# Reviewing a minibinder for a Bacillales PIN domain protein

Target, a PIN domain-containing protein from Bacillales: MDEHSRLFAGYKHCDSILSNEEAVIDFIRQAHRDKRSLFFSVITECEVLSGIKSEFELHKVKLFTPRRCLNIDSRIAQKAGHLRRQQRTKGRKVKTPDALIIATALEYQLTLVSRDSDMNFVESELGIPLLNL

Starting design, a 68-residue minibinder: MKEKKKKLQKKAIDFAEELFEENVKDEEDFEVKEVTLKLLKSPKVSAMQMLMILWLAVNYFQVKKEEQ

Predicted complex (target, then binder):
Amino acid sequence: MDEHSRLFAGYKHCDSILSNEEAVIDFIRQAHRDKRSLFFSVITECEVLSGIKSEFELHKVKLFTPRRCLNIDSRIAQKAGHLRRQQRTKGRKVKTPDALIIATALEYQLTLVSRDSDMNFVESELGIPLLNL
Amino acid sequence: MKEKKKKLQKKAIDFAEELFEENVKDEEDFEVKEVTLKLLKSPKVSAMQMLMILWLAVNYFQVKKEEQ
Repeated sequence: MDEHSRLFAGYKHCDSILSNEEAVIDFIRQAHRDKRSLFFSVITECEVLSGIKSEFELHKVKLFTPRRCLNIDSRIAQKAGHLRRQQRTKGRKVKTPDALIIATALEYQLTLVSRDSDMNFVESELGIPLLNL
Repeated sequence: MKEKKKKLQKKAIDFAEELFEENVKDEEDFEVKEVTLKLLKSPKVSAMQMLMILWLAVNYFQVKKEEQ
């Protein structure tokens, strides 16, 4: 059975400590050992930067590796908008950042890594491989 | 309390140090190590930021190895 080797962070913005964050560290360690490629969205980059109080150290370091940062273009935005409309008719409210992340995973055919059990619909309804942590 | 956060922070730093011990080779790598540890050790770093910083650090070395 082929294992999807390209992982995409579906992290939500959250100011509180969530349960199982230690297990996420273990997951990242194992993904690294398994040589699975880790990707992130410009949405995630924005969220991380908005929470950092000093920018000068980040300017000196290539911590935000462009090759693993996935952009959002009009095609992805259209997928996200369509998804939000479709899910609303089913009674599910998908916020714009989440819809953009899901649409990015669709466009690049990525395995979505998420800590939100409310994301189970992406696998069953959209066929996006999901690793729920 | 912040005991759960301190435990998470220690685990994050331990993983980062393992990652750096295995992978740091040149001046650019040392700069990434320095900034990553400073960010993880900050008393103001959130749990989400710690996880994302680790994700990004792994990305850096993955790309670096692909270029070799």

The site centred on a hydrophobic stretch of the target that included Ile25, Ile28, Leu38 and Phe40, bordered by charged residues such as Lys12, Arg29 and Arg68. The binder's third helix lay across it, flanked by the first and second. All structures and effects here came from computational prediction, and none was measured.

## 1. F15M

The binder's Phe15, in the first helix, rested against target Ile25, Ile28 and Arg29. It would seem that F15M left predicted affinity where it was. Methionine reached the same residues, suggesting that an aromatic ring was dispensable here. The starting design remained the baseline.

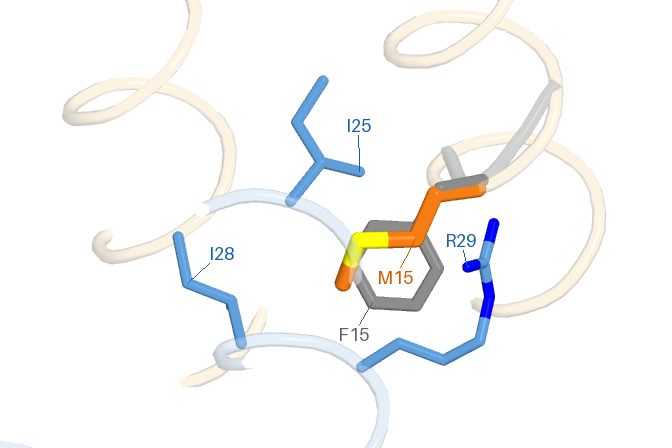
F15M beside target Ile25, Ile28 and Arg29, with the old side chain gray, the new one orange and target residues blue. The close-ups each come from a single predicted structure, whose polar contacts are dashed; the discussion ignores those that don't recur across predictions.

## 2. M48F

Met48, early in the binder's third helix, touched target Tyr11 and Lys12. The outcome of M48F was a predicted gain in binding. Phenylalanine kept those partners and added target His13, Glu47 and Val48, so a broad, rigid ring probably covered this surface better than a flexible chain. The variant became the baseline.

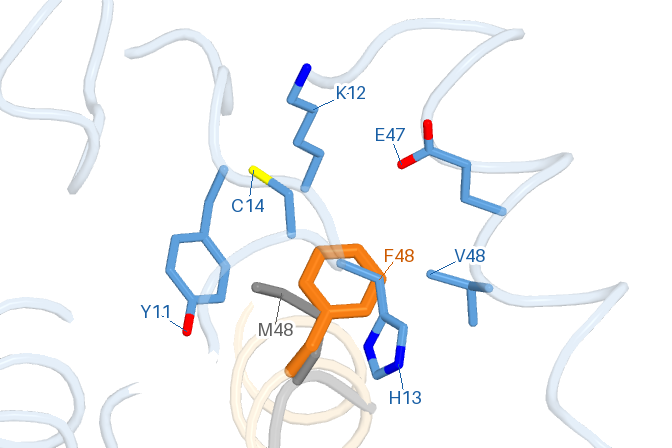
M48F with target Tyr11, Lys12, His13, Glu47 and Val48.

## 3. N59A

In the baseline, the binder's Asn59, on the third helix, leaned on target Arg68. By the model's reckoning, the N59A variant was a stronger binder. Alanine touched both Leu38 and Arg68 of the target, and binder Gln62 also settled against Arg68. A small side chain may have let the helix sit more snugly. N59A was carried forward.

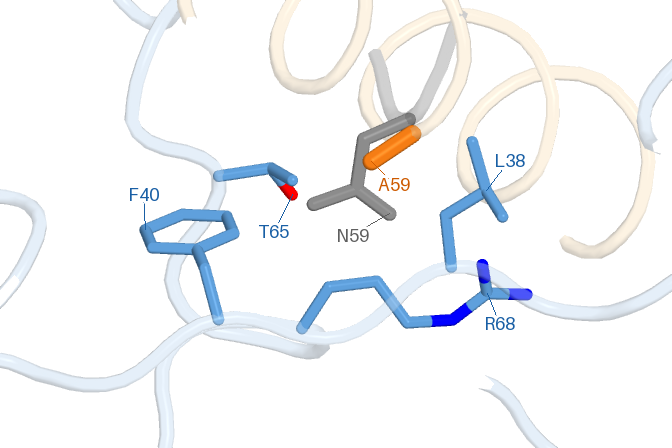
N59A among target Leu38, Phe40, Thr65 and Arg68.

## 4. L51I

The binder's Leu51, also on the third helix, met target Glu21, Val24 and Ile25. The predicted change in binding for L51I was negligible. Isoleucine kept Val24 but exchanged the other two for target Tyr11, apparently an even trade between similar hydrophobic shapes. Leucine stayed.

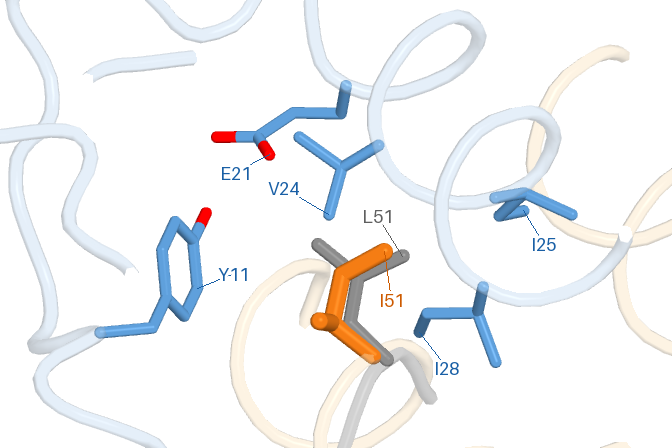
L51I near target Tyr11, Glu21, Val24 and Ile25.

## 5. K11A and Q62E

Binder Lys11, in the first helix, touched target Glu22 and Ile25 and formed a salt bridge with Asp26. Binder Gln62, in the third, hydrogen-bonded to target Arg68 and the backbone of Arg36 and Leu38. The prediction for K11A with Q62E was that binding stayed flat.

Alanine lost the salt bridge and only grazed the target. Glutamate gave up the Arg36 bond, kept the Leu38 bond and paired its charge with Arg68. Losses and gains may have cancelled, though neither mutation was tested alone. Neither was kept.

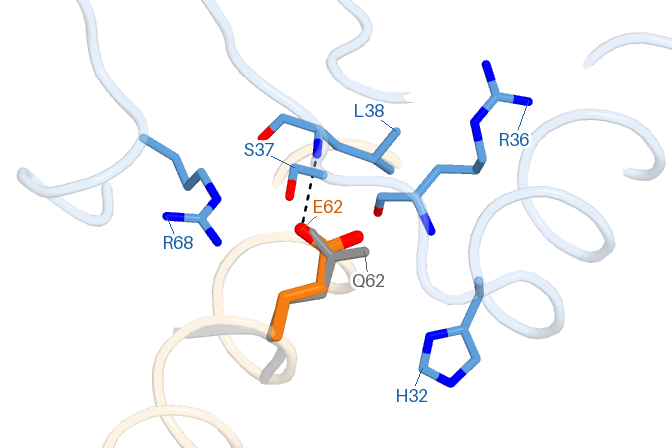
Q62E with target Arg36, Ser37, Leu38 and Arg68.

## 6. W55L

Trp55, midway along the binder's third helix, nestled among target Leu7, Phe8, Ala9, Ile28, Leu38 and Val113, and hydrogen-bonded to the Phe39 backbone. W55L appeared to leave predicted affinity far lower. Leucine reached only target Leu38 and Phe40. It probably left much of the pocket empty, and it had no equivalent of the indole NH to donate a hydrogen bond. Tryptophan was retained.

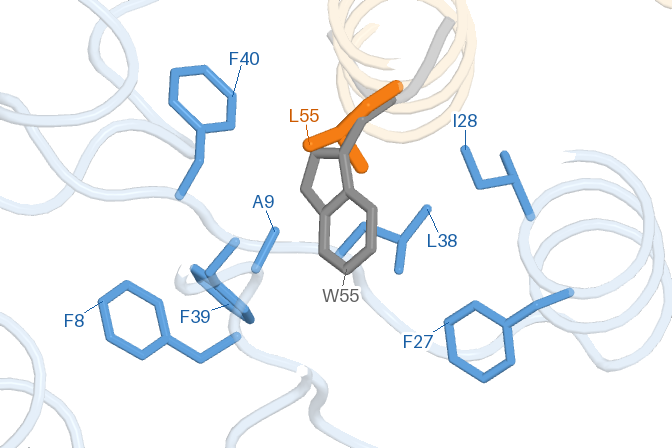
W55L with target Phe8, Ala9, Ile28, Leu38, Phe39 and Phe40.

## 7. K38R and A59E

Binder Lys38, in the second helix, had no lasting contact, while Ala59 sat against target Leu38 and Arg68. The outcome of K38R with A59E was a large predicted loss of binding.

Arginine merely brushed target Glu57. Glutamate kept alanine's partners and added hydrogen bonds to the backbone of target Arg67 and Arg68, so the contacts did not explain the loss. Crowding a charge into a spot that had favored alanine over asparagine was a plausible cause, but the mutations were not separated. Both were dropped.

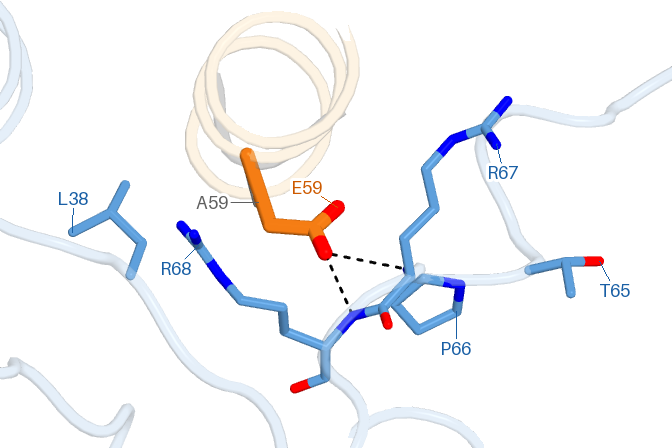
A59E beside target Leu38, Arg67 and Arg68.

## 8. E18P and E66R

Binder Glu18, in the first helix, formed salt bridges with target Arg29 and Arg33, and Glu66, near the end of the third, formed one with Arg68. In the model, the variant with E18P and E66R bound about as well as the baseline.

Proline made no regular contact, while arginine hydrogen-bonded to target Ser37 and brought a like charge near Arg68. These peripheral salt bridges may have been worth little, as is common where water competes for the charges. The baseline stood.

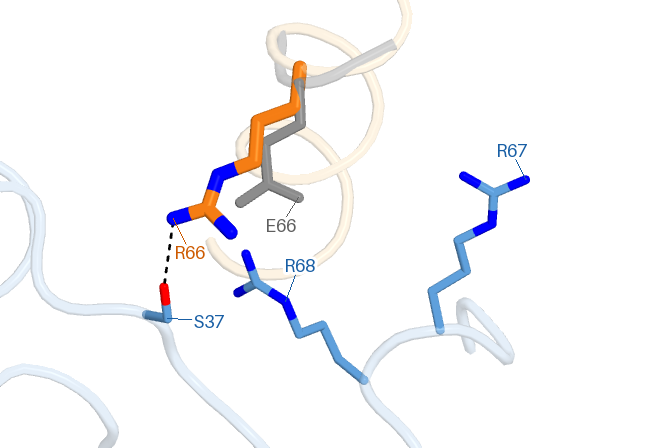
E66R near target Ser37, Arg67 and Arg68.

## 9. F15Q and F48H

Binder Phe15 lay against target Ile25, Ile28 and Arg29, and Phe48 against Lys12 and Glu47. For F15Q with F48H, the computed change in binding was essentially none. Glutamine let go of Ile28, while histidine stayed on Lys12 and hydrogen-bonded to Glu47. Both positions seemed to accept polar groups, although one effect could have masked the other. Neither mutation was adopted.

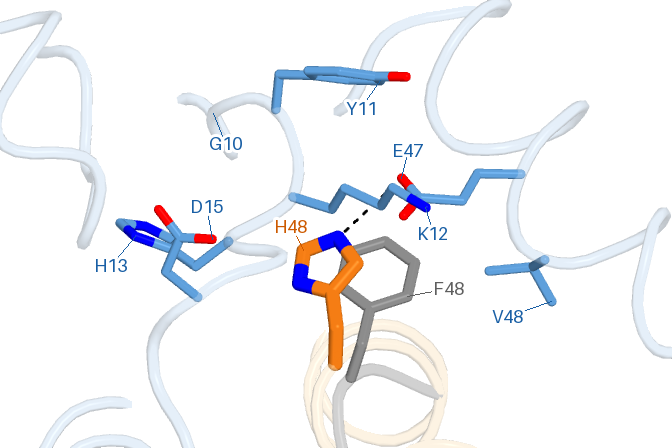
F48H with target Tyr11, Lys12 and Glu47.

## 10. Q62Y

The binder's Gln62 hydrogen-bonded to target Arg68 and to the backbone at Arg36 and Leu38. The call for Q62Y was that predicted binding went down. Tyrosine touched target Lys35, Ser37 and Arg68 but made none of those bonds. Since the earlier glutamate had preserved part of the network, the position probably needed a slender polar side chain able to reach the backbone. Glutamine stayed.

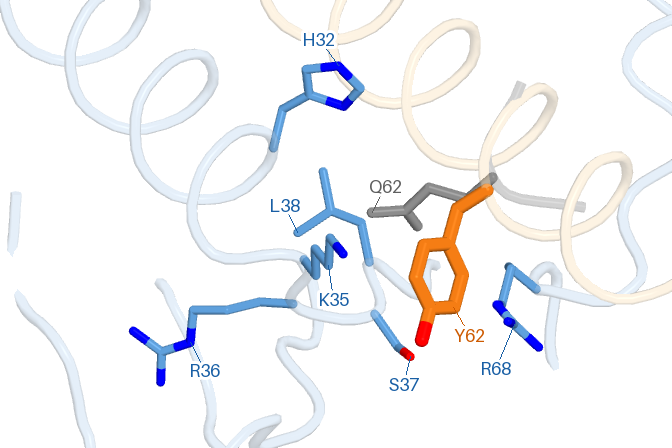
Q62Y among target Lys35, Arg36, Ser37, Leu38 and Arg68.

## 11. L54H

Leu54, on the binder's third helix, pressed against target Ile25. It would seem that L54H lowered predicted affinity. Histidine lost that contact and scarcely reached target Ile28. A polar ring was likely a poor partner for this aliphatic patch, and the mutation was discarded.

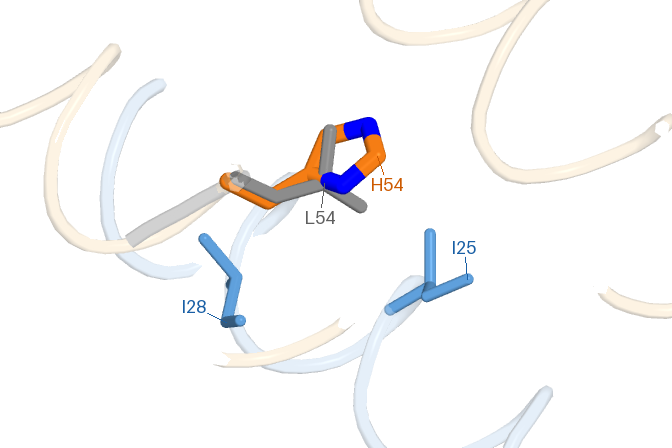
L54H beside target Ile25 and Ile28.

## 12. K38T

The binder's Lys38 had no consistent partner on the target. The outcome of K38T was no real change in predicted binding. Threonine found no partner either, suggesting that removing the positive charge achieved little by itself. The baseline was unchanged.

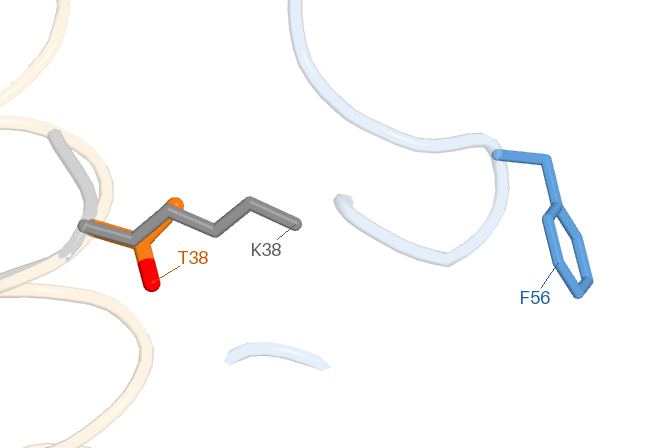
K38T near target Phe56.

## 13. V63Y

Val63, late in the binder's third helix, touched target Arg67 and Arg68. By the model's reckoning, V63Y was as good a binder as the baseline. Tyrosine kept only Arg67, and several second-helix contacts shifted. This edge of the site apparently had room for a ring without rewarding it, and valine remained.

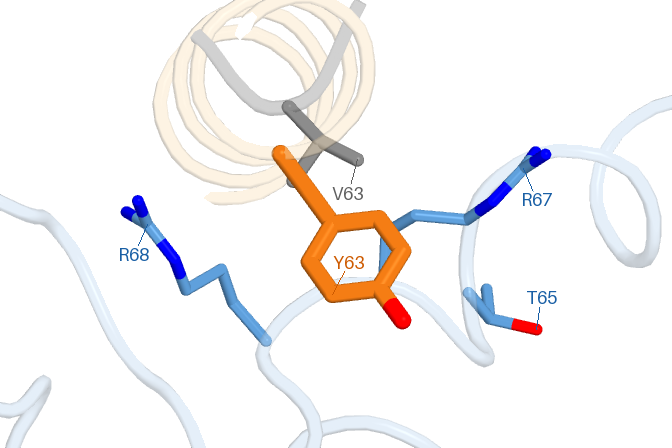
V63Y with target Thr65, Arg67 and Arg68.

## 14. V63Q

V63Q replaced the same binder valine beside target Arg67 and Arg68. The predicted effect on binding was negligible. Glutamine hydrogen-bonded to target Thr65 and the backbone of both arginines, but those bonds may only have replaced ones made with water. It was not carried forward.

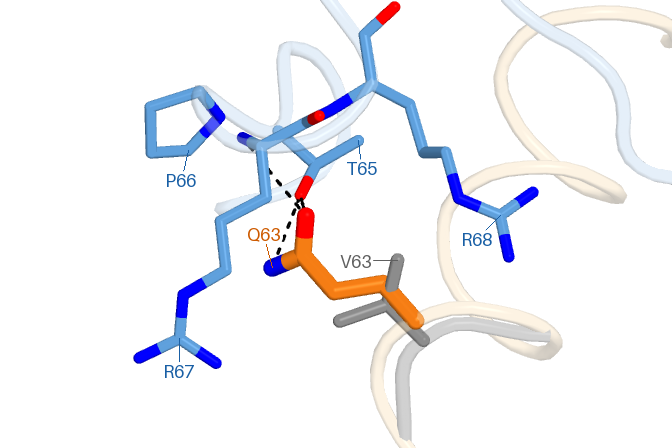
V63Q with target Thr65, Pro66, Arg67 and Arg68.

## 15. M1R

Met1, at the binder's amino terminus, just skimmed target Leu18. The prediction for M1R was flat binding. Arginine made no stable contact, as might be expected of a loose terminus with little to lose. The baseline held.

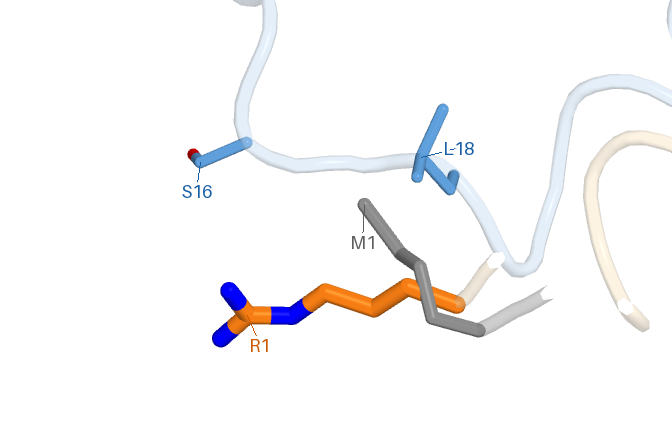
M1R near target Ser16 and Leu18.

## 16. K38E and F48Y

Binder Lys38 lacked a regular partner, and Phe48 rested on target Lys12 and Glu47. Together, K38E and F48Y appeared to leave predicted affinity higher.

Glutamate came against target Phe56, while tyrosine kept the same partners as phenylalanine. Nearby, binder Gln49 gained a hydrogen bond to the target's Glu47 backbone, although that bond had also appeared in variants that did not improve. The new Phe56 contact or the added hydroxyl could have helped, but neither mutation was isolated. Both were kept.

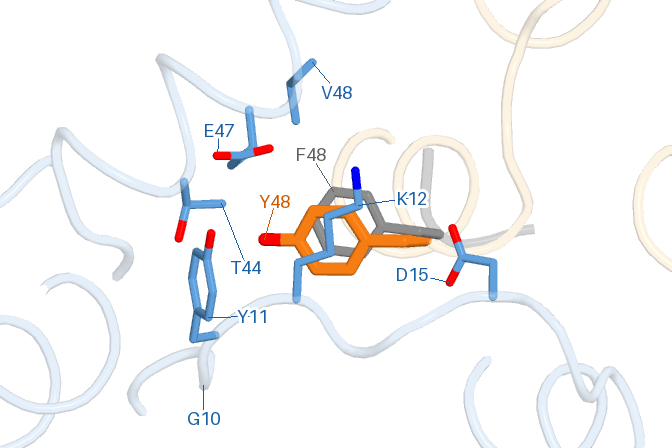
F48Y with target Tyr11, Lys12, Glu47 and Val48.

## The best design and what the target wants

The best design carried K38E, M48Y and N59A. It was predicted to bind far better than the starting design, with a confidently modelled interface.

Final sequence: MKEKKKKLQKKAIDFAEELFEENVKDEEDFEVKEVTLELLKSPKVSAYQMLMILWLAVAYFQVKKEEQ

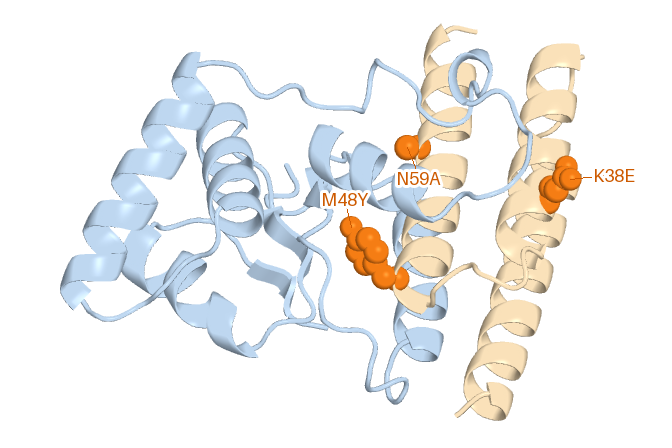
The whole final complex, with the target pale blue, the binder pale orange and side chains that differ from the start as orange spheres.

The predictions favored a hydrophobic third helix anchored by binder Trp55, which filled the pocket around target Phe8, Ile28 and Leu38 and bonded to the Phe39 backbone. Beside it, they favored leucine at binder position 54 against target Ile25, and accepted leucine or isoleucine at 51. Binder position 48 did best with an aromatic ring over target Lys12 and Glu47, position 59 with a small alanine, and position 62 with a side chain such as glutamine that could bond to the target's backbone. Glutamate at binder position 38 was supported only in combination with Tyr48.

Binder positions 1, 15 and 63 tolerated the substitutions tried, and extra hydrogen bonds at the rim brought no evident predicted gain. The predictions argued against shrinking Trp55, putting a polar ring at 54 or a bulky one at 62, and, less certainly, placing a larger, charged residue at 59.